Researcher: A helical phenylalanine sits in the site on this target, a gibberellin regulated protein from Synechococcales.

The target sequence is: MNRLTLVLVLLAAGCLASGTARAQDYDMFPSKAAAEQRAKELKCSGVFAMGKDWMPCQNFEAYQKAVSKEK

The starting nanobody, numbered sequentially rather than by an antibody scheme, is: QVQLVESGGGLVQPGGSLRLSCAASGFTFSSALLTWVRQAPGKGPEWIAVIDHSLRMFRTDSTKGRFTISRDNAKNTLYLQMTSLKPEDTALYYCAKQNPSSNEIEYRGPGTQVTVSS

The predicted pose of the binder on its target:
């Protein structure tokens, strides 16, 4: 008992990554310039403020569209 | 009619943890852009975290690593897991549905008070 058990464990471990812990935490930036650089990478234009932080693209809709196309 | 109702706030010691919940109704929860905002006396609103329909989350630098936003689309409920709480985290916390085109808050709840005090 054996390789099927390991497969089940691996599937359960895969659920730990559901939060998308990759670099998405950095798409809200403390500097406008950093958000502008990220917008260039995403091939969208503009940035918008979220309180004291900045996000790439014109708005959330543009950001969501741009990120969904990113490889 | 849209309704957002927060719960889970309270008094907690520094270093403690809380989980806030936001029960939602009156809109298509699974497609919504959802956020936690906090309001401390004498300060402007602070966006704590945002989660989109694809479960992407965005957090402010000040709470990075300590607060985690999540959603349960089956229960129409938004969560904020708070750890390592500090006195400066004391505020009214409210959930909101955000308009992705205008970036404005469309609807918000009345909020739940979090007080971090020794």
């Amino acid at each position: 008992m054996n390789r099927l058990t390991l497969v089940l464990v691996l599937l359960a471990a895969g659920c730990l990554a559901s939060g998308t812990a990759r670099a998405q935490d950095y798409d809200m930036f403390p500097s406008k310039a950093a958000a502008e650089q990220r917008a260039k990478e995403l091939k969208c234009s503009g940035v918008f403020a979220m309180g004291k932080d900045w996000m790439p693209c014109q708005n959330f809709e543009a950001y969501q569209k741009a990120v969904s196309k990113e490889k | 009619q849209v309704q957002l109702v927060e719960s889970g706030g309270g008094l907690v010691q520094p270093g403690g943890s809380l989980r806030l919940s936001c029960a939602a109704s009156g809109f298509t929860f699974s497609s919504a852009l959802l956020t936690w905002v906090r309001q401390a006396p004498g300060k402007g609103p602070e966006w704590i975290a945002v989660i989109d329909h694809s479960l992407r989350m965005f957090r402010t630098d000040s709470t990075k690593g300590r607060f985690t936003i999540s959603r349960d689309n089956a229960k129409n409920t938004l969560y904020l897991q708070m750890t390592s709480l500090k006195p400066e985290d004391t505020a009214l916390y409210y959930c909101a549905k955000q308009n992705p085109s205008s970036n404005e808050i469309e609807y918000r709840g009345p909020g739940t008070q979090v007080t971090v005090s020794s």

How do they meet?

Modeller: All structures and outcomes here are computed predictions, untested by experiment. That phenylalanine, target Phe60, touches binder Leu33, Val50 and Pro100. The binder's CDR2 also reaches target Asp25, Tyr63 and Val67, while CDR3 hydrogen-bonds along target Asn59 to Glu61.

Researcher: How would the binder replacement Q98N change engagement?

Modeller: Predicted engagement is about unchanged, so the start remains the baseline. In CDR3, Gln98 only grazes target Met50 and Phe60. The shorter asparagine makes no lasting contact, while binder Asn103 gains a hydrogen bond to target Gln58's backbone.

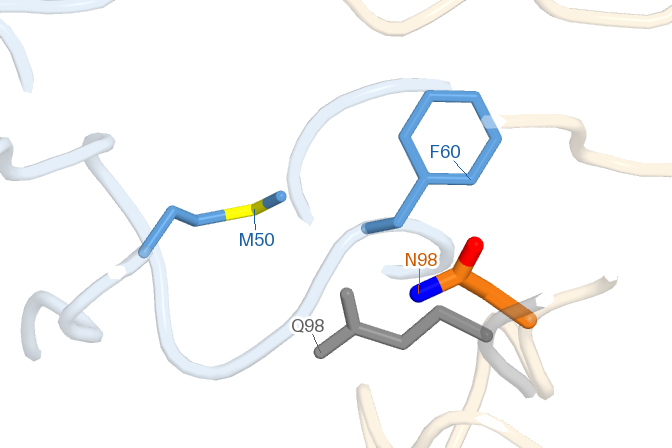
Q98N is shown with the old side chain gray, the new one orange, and target Met50 and Phe60 blue. Throughout, dashed lines are the polar contacts of just the one model drawn; the description keeps to bonds found in a majority of the models.

Researcher: Would it bind better or worse after S31D and R59H?

Modeller: Better, by prediction, and this becomes the baseline. In CDR2, Arg59's salt bridge to target Asp25 gives way to histidine packing and hydrogen bonding. Position 31 in CDR1 has no stable contact either way, but neither replacement can be credited alone.

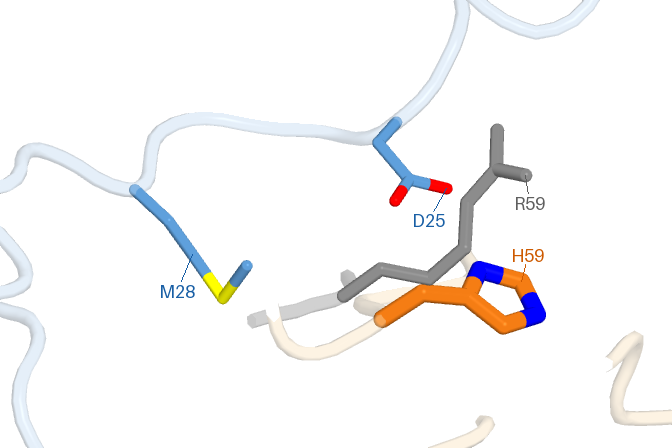
R59H is shown with target Asp25 and Met28.

Researcher: Would M57I bind any differently from the baseline?

Modeller: No, essentially no differently in the model, so it is not kept. In CDR2, Met57's backbone hydrogen bond with target Tyr26 fades to a light touch, and binder His59 loses a hydrogen bond to target Asp25, without evident cost.

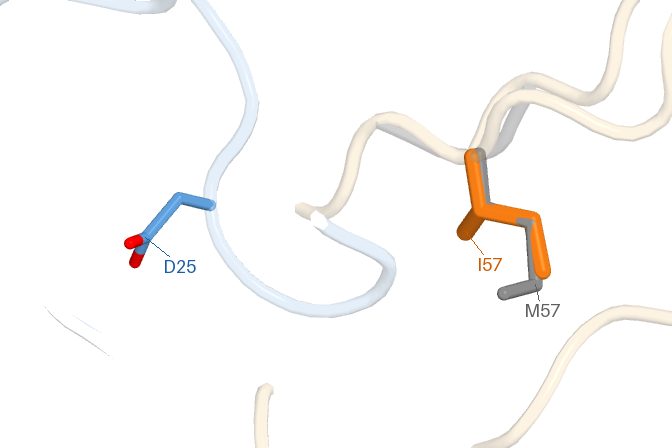
M57I is shown with target Asp25.

Researcher: Will the target be bound less tightly after R56H and N103L?

Modeller: Yes, far less tightly, by prediction. Binder Arg56 normally lies against target Tyr26 and Val67, while binder Asn103 meets target Phe48 and Asn59 and hydrogen-bonds to Phe60's backbone. Leucine's side chain cannot make that bond, but no reliable pose emerges, and either replacement could be responsible.

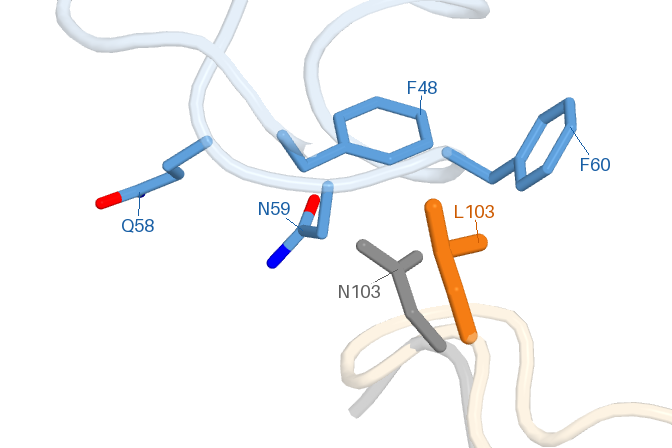
N103L is overlaid on the earlier pose, with target Phe48, Gln58, Asn59 and Phe60.

Researcher: Does R56F make the binder less effective?

Modeller: Yes, it is modelled as less effective. This CDR2 position keeps target Val67 but exchanges Tyr26 for Ala23. A rigid ring may span the site less well than flexible arginine.

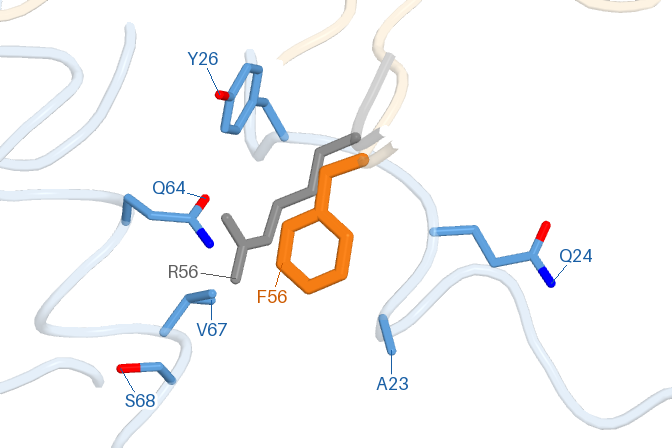
R56F is shown with target Ala23, Tyr26, Val67 and neighbours.

Researcher: Which binds more tightly, Q98I or the baseline?

Modeller: Q98I is predicted to, and becomes the baseline. Glutamine brushes target Phe60, whereas isoleucine has no consistent contact here, so the contacts don't explain the gain.

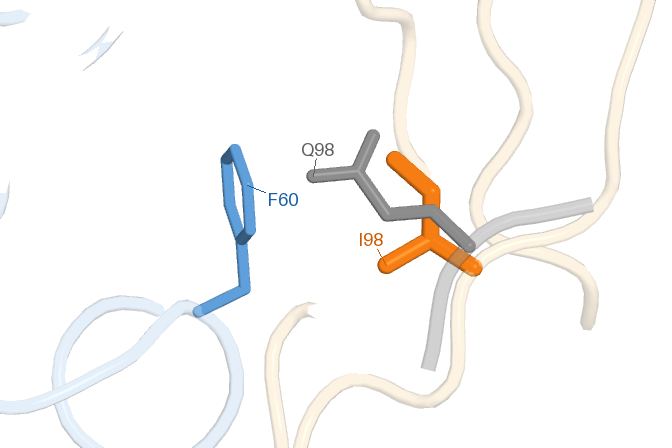
Q98I is shown with target Phe60.

Researcher: How would R56F change engagement on this baseline?

Modeller: It greatly weakens predicted engagement. The ring now keeps target Tyr26 and loses Val67, again holding only part of arginine's site. Binder His53 and His59 also lose packing, and gains elsewhere, including binder Ile98 against target Phe60, apparently don't compensate.

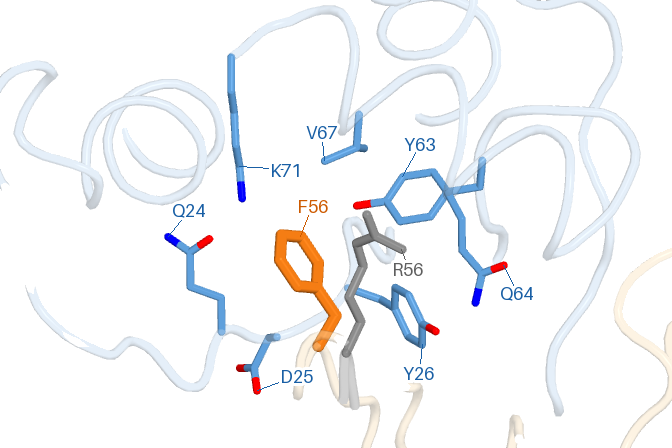
R56F is shown with target Tyr26, Gln64, Val67 and neighbours.

Researcher: Would binding be better or worse after H53D and H59N?

Modeller: Neither, it is expected to be similar, and the baseline stays. In CDR2, position 53 largely withdraws from target Gln64, while position 59 retains only a hydrogen bond to target Asp25. The binder shifts, bringing its framework against target Met28, Pro30 and Asp53, which may offset the losses.

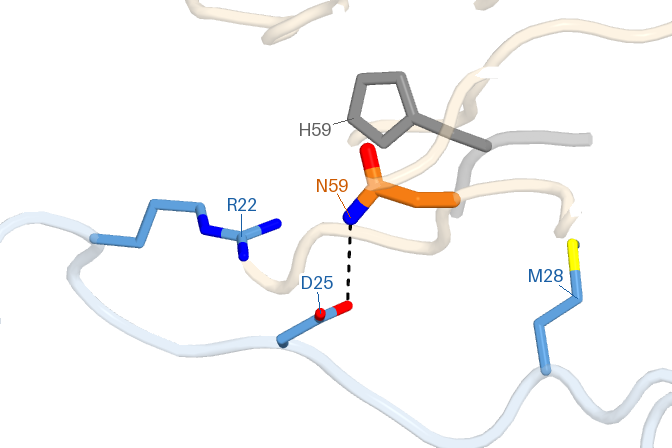
H59N is shown with target Arg22, Asp25 and Met28.

Researcher: Would L33V with H53I bind any differently?

Modeller: Yes, more weakly in the prediction. Val33 in CDR1 still touches target Phe60, and binder Ile53 keeps target Gln64, adding a backbone hydrogen bond. Valine may fill the space less well, though this design doesn't separate the replacements.

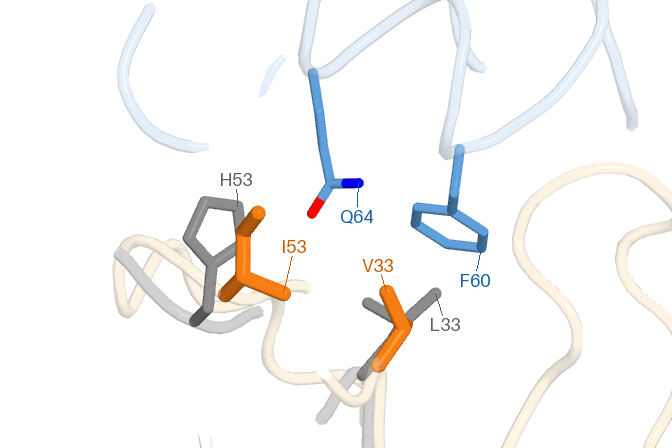
L33V and H53I are shown with target Phe60 and Gln64.

Researcher: Will the target be held less tightly after L33N?

Modeller: Yes, predicted binding is much weaker, and the binder cannot be placed with confidence. Asparagine is near leucine's size, but its polar amide probably makes a poor partner for target Phe60's ring.

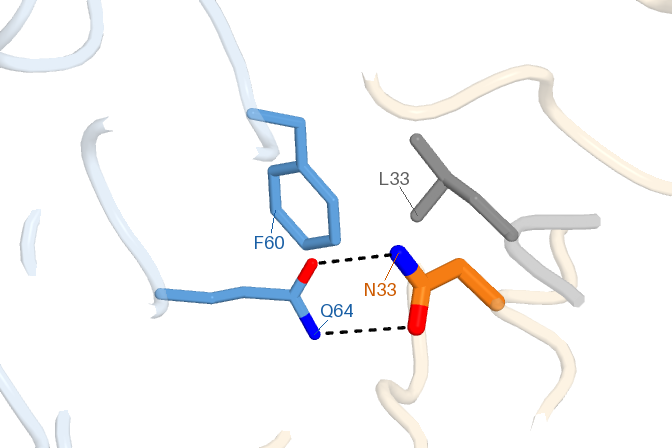
L33N is shown with target Phe60 and Gln64.

Researcher: Do H53L and N103V make the binder less effective?

Modeller: Yes, less effective, as modelled. The pose moves, and binder Leu53 only skims target Gln64. Binder Val103 packs against target Phe48, Asn59 and Phe60 but lacks asparagine's hydrogen bond to the backbone. Either loss could matter.

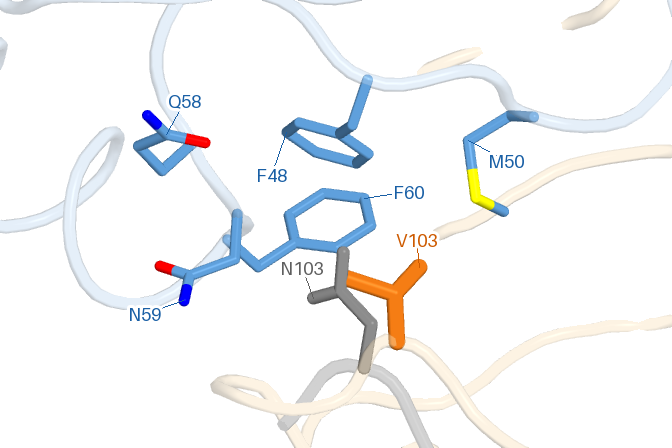
N103V is shown with target Phe48, Asn59, Phe60 and neighbours.

Researcher: Between H59Y and the baseline, which binds more tightly?

Modeller: Neither, their predictions look equivalent, so histidine stays. Tyrosine gives up target Asp25 and hardly reaches Met28. The binder repositions, and its Ile98 meets target Phe60 while its Ser101 hydrogen-bonds to target Glu61, perhaps compensating.

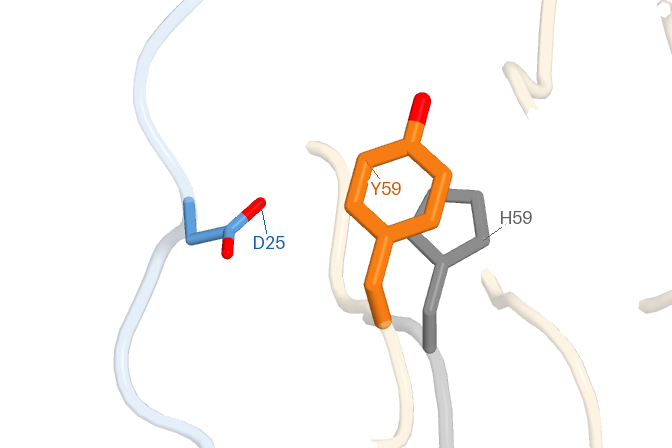
H59Y is shown with target Asp25.

Researcher: How would L33W change engagement?

Modeller: It sharply weakens computed engagement, leaving no dependable pose. Tryptophan is hydrophobic, but probably too bulky for leucine's place against target Phe60.

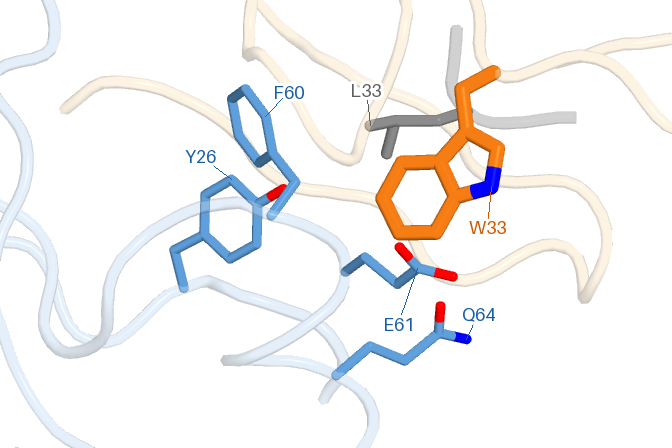
L33W is shown with target Tyr26, Phe60, Glu61 and Gln64.

Researcher: Would the design bind better or worse after S54V?

Modeller: Better, by prediction, making it the baseline. Neither residue at this CDR2 position holds a target contact. In the binder's framework, however, Thr60 now meets target Met28 and Asp53, and binder Asp61 meets target Pro30, while binder His53, Phe58 and Ser101 shed some packing. The benefit seems indirect.

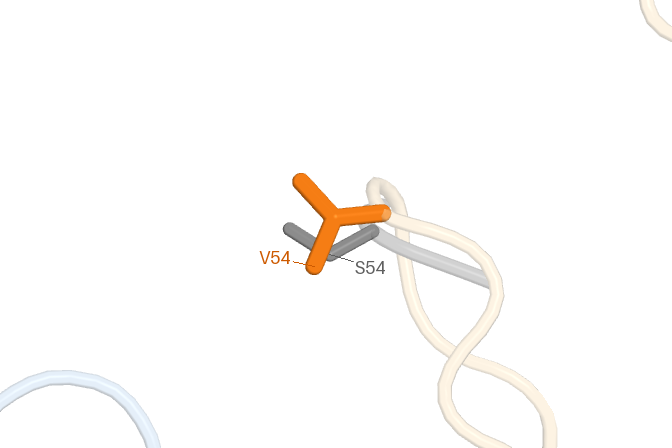
S54V is shown with no target residue close enough to draw.

Researcher: Would R56S bind any differently?

Modeller: Yes, far more weakly in the model. Serine keeps target Tyr26 but seems too short for Val67. As the pose changes, binder Phe58 leaves target Met55 and Tyr63, and binder His59 loses a hydrogen bond to target Asp25.

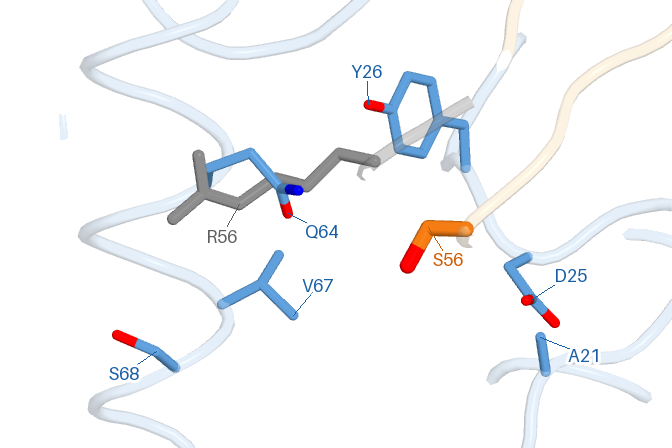
R56S is shown with target Asp25, Tyr26, Val67 and neighbours.

Researcher: Will the target be bound less tightly after L33I?

Modeller: Yes, looser binding is expected. Isoleucine still contacts target Phe60, and binder His53 gains a hydrogen bond to target Gln64, so the contacts don't explain it. Branching nearer the backbone may fit less well.

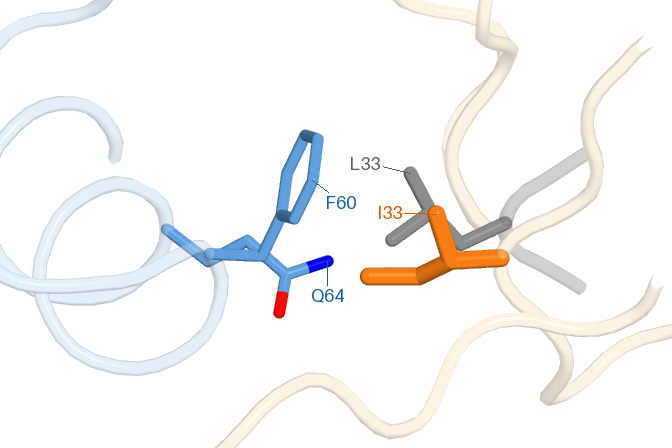
L33I is shown with target Phe60 and Gln64.

Researcher: Does H59N alone make the binder less effective?

Modeller: Yes, predicted binding falls. Asparagine loses histidine's hydrogen bonds and packing with target Asp25, merely grazing Met28. Binder Arg56 and Met57 lose contacts too, and binder Asp61 approaches target Asp53, where like charges may repel.

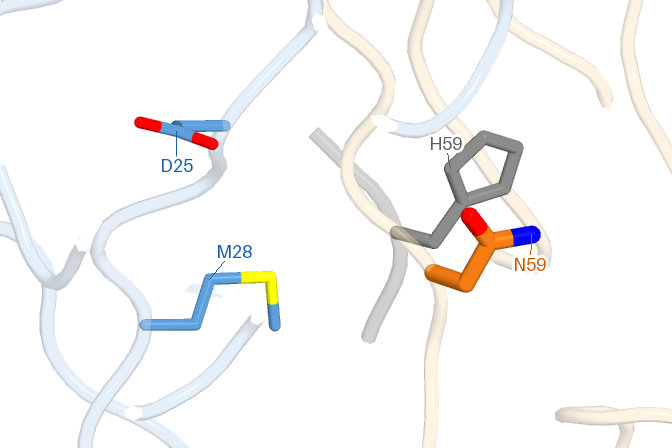
H59N is shown with target Asp25 and Met28.

Researcher: Which binds more tightly, M57I or the present baseline?

Modeller: The baseline, by prediction. Binder Met57 now rests against target Ala23 and Gln24. Isoleucine keeps the backbone bond with target Tyr26 but loses that packing, and binder His59 loses contacts with target Asp25. Methionine's added packing may explain why a previously neutral replacement now costs something.

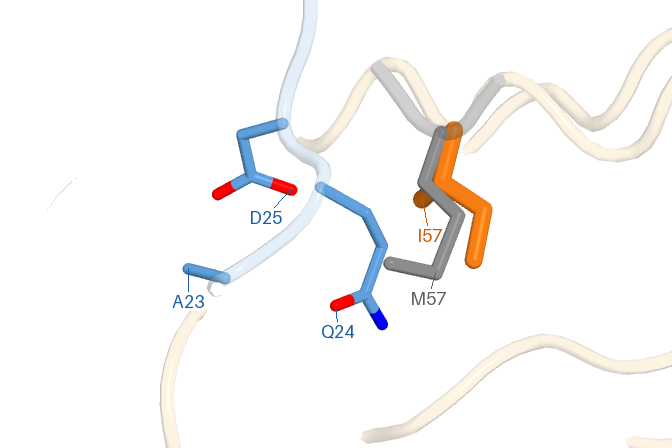
M57I is shown with target Ala23, Gln24 and Asp25.

Researcher: How would S102G change engagement?

Modeller: It greatly weakens predicted engagement, and the placement becomes uncertain. Binder Ser102 has no persistent target contact to lose. Glycine may instead loosen CDR3 between the contacting Ser101 and Asn103.

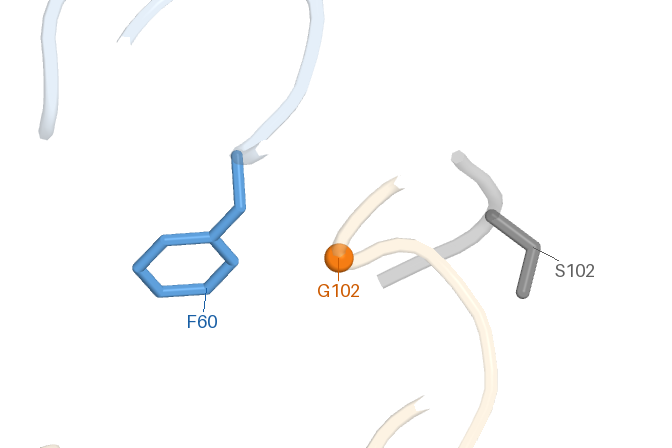
S102G is overlaid on the earlier pose, with target Phe60.

Researcher: Which design is best overall?

Modeller: The one carrying S31D, S54V, R59H and Q98I, which has a confidently modelled interface and is predicted to bind far better than the start.

Its sequence is: QVQLVESGGGLVQPGGSLRLSCAASGFTFSDALLTWVRQAPGKGPEWIAVIDHVLRMFHTDSTKGRFTISRDNAKNTLYLQMTSLKPEDTALYYCAKINPSSNEIEYRGPGTQVTVSS

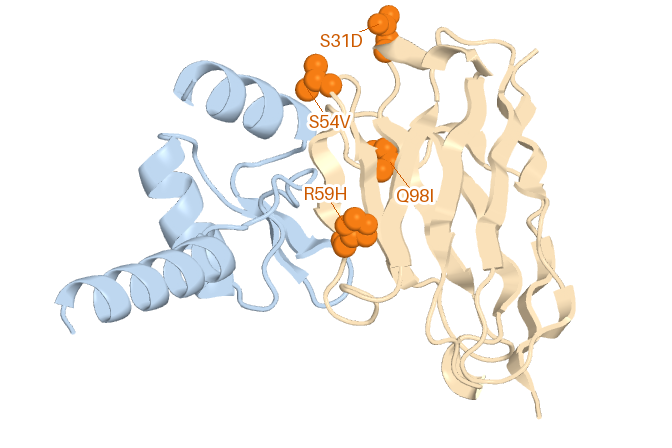
The final complex shows the target in pale blue and the binder in pale orange, with side chains differing from the start as orange spheres.

Researcher: What does this target want from a binder?

Modeller: The predictions favor nonpolar packing around target Phe60 from binder Leu33, Val50, Ile98 and Pro100. At position 33, leucine outperforms polar, bulkier and differently branched alternatives. Binder Pro100, Ser101 and Asn103 supply hydrogen bonds along target Asn59 to Glu61, suggesting that 101 and 103 should stay small and polar.

In CDR2, they favor a long Arg56 spanning target Tyr26 and Val67, a flexible Met57 against target Ala23 and Gln24, and an aromatic Phe58 among target Tyr26, Met28, Met55 and Tyr63. Binder His59 suits target Asp25, though tyrosine is tolerated on an earlier baseline. The framework adds Trp47 against target Met50, packing from its Thr60 and Asp61, and a salt bridge from its Lys64 to target Asp25.

Away from direct contact, the predictions favor binder Val54 and Ser102. They argue against glycine at 102, serine or phenylalanine at 56, and assuming that a replacement tolerated on one baseline stays harmless on another.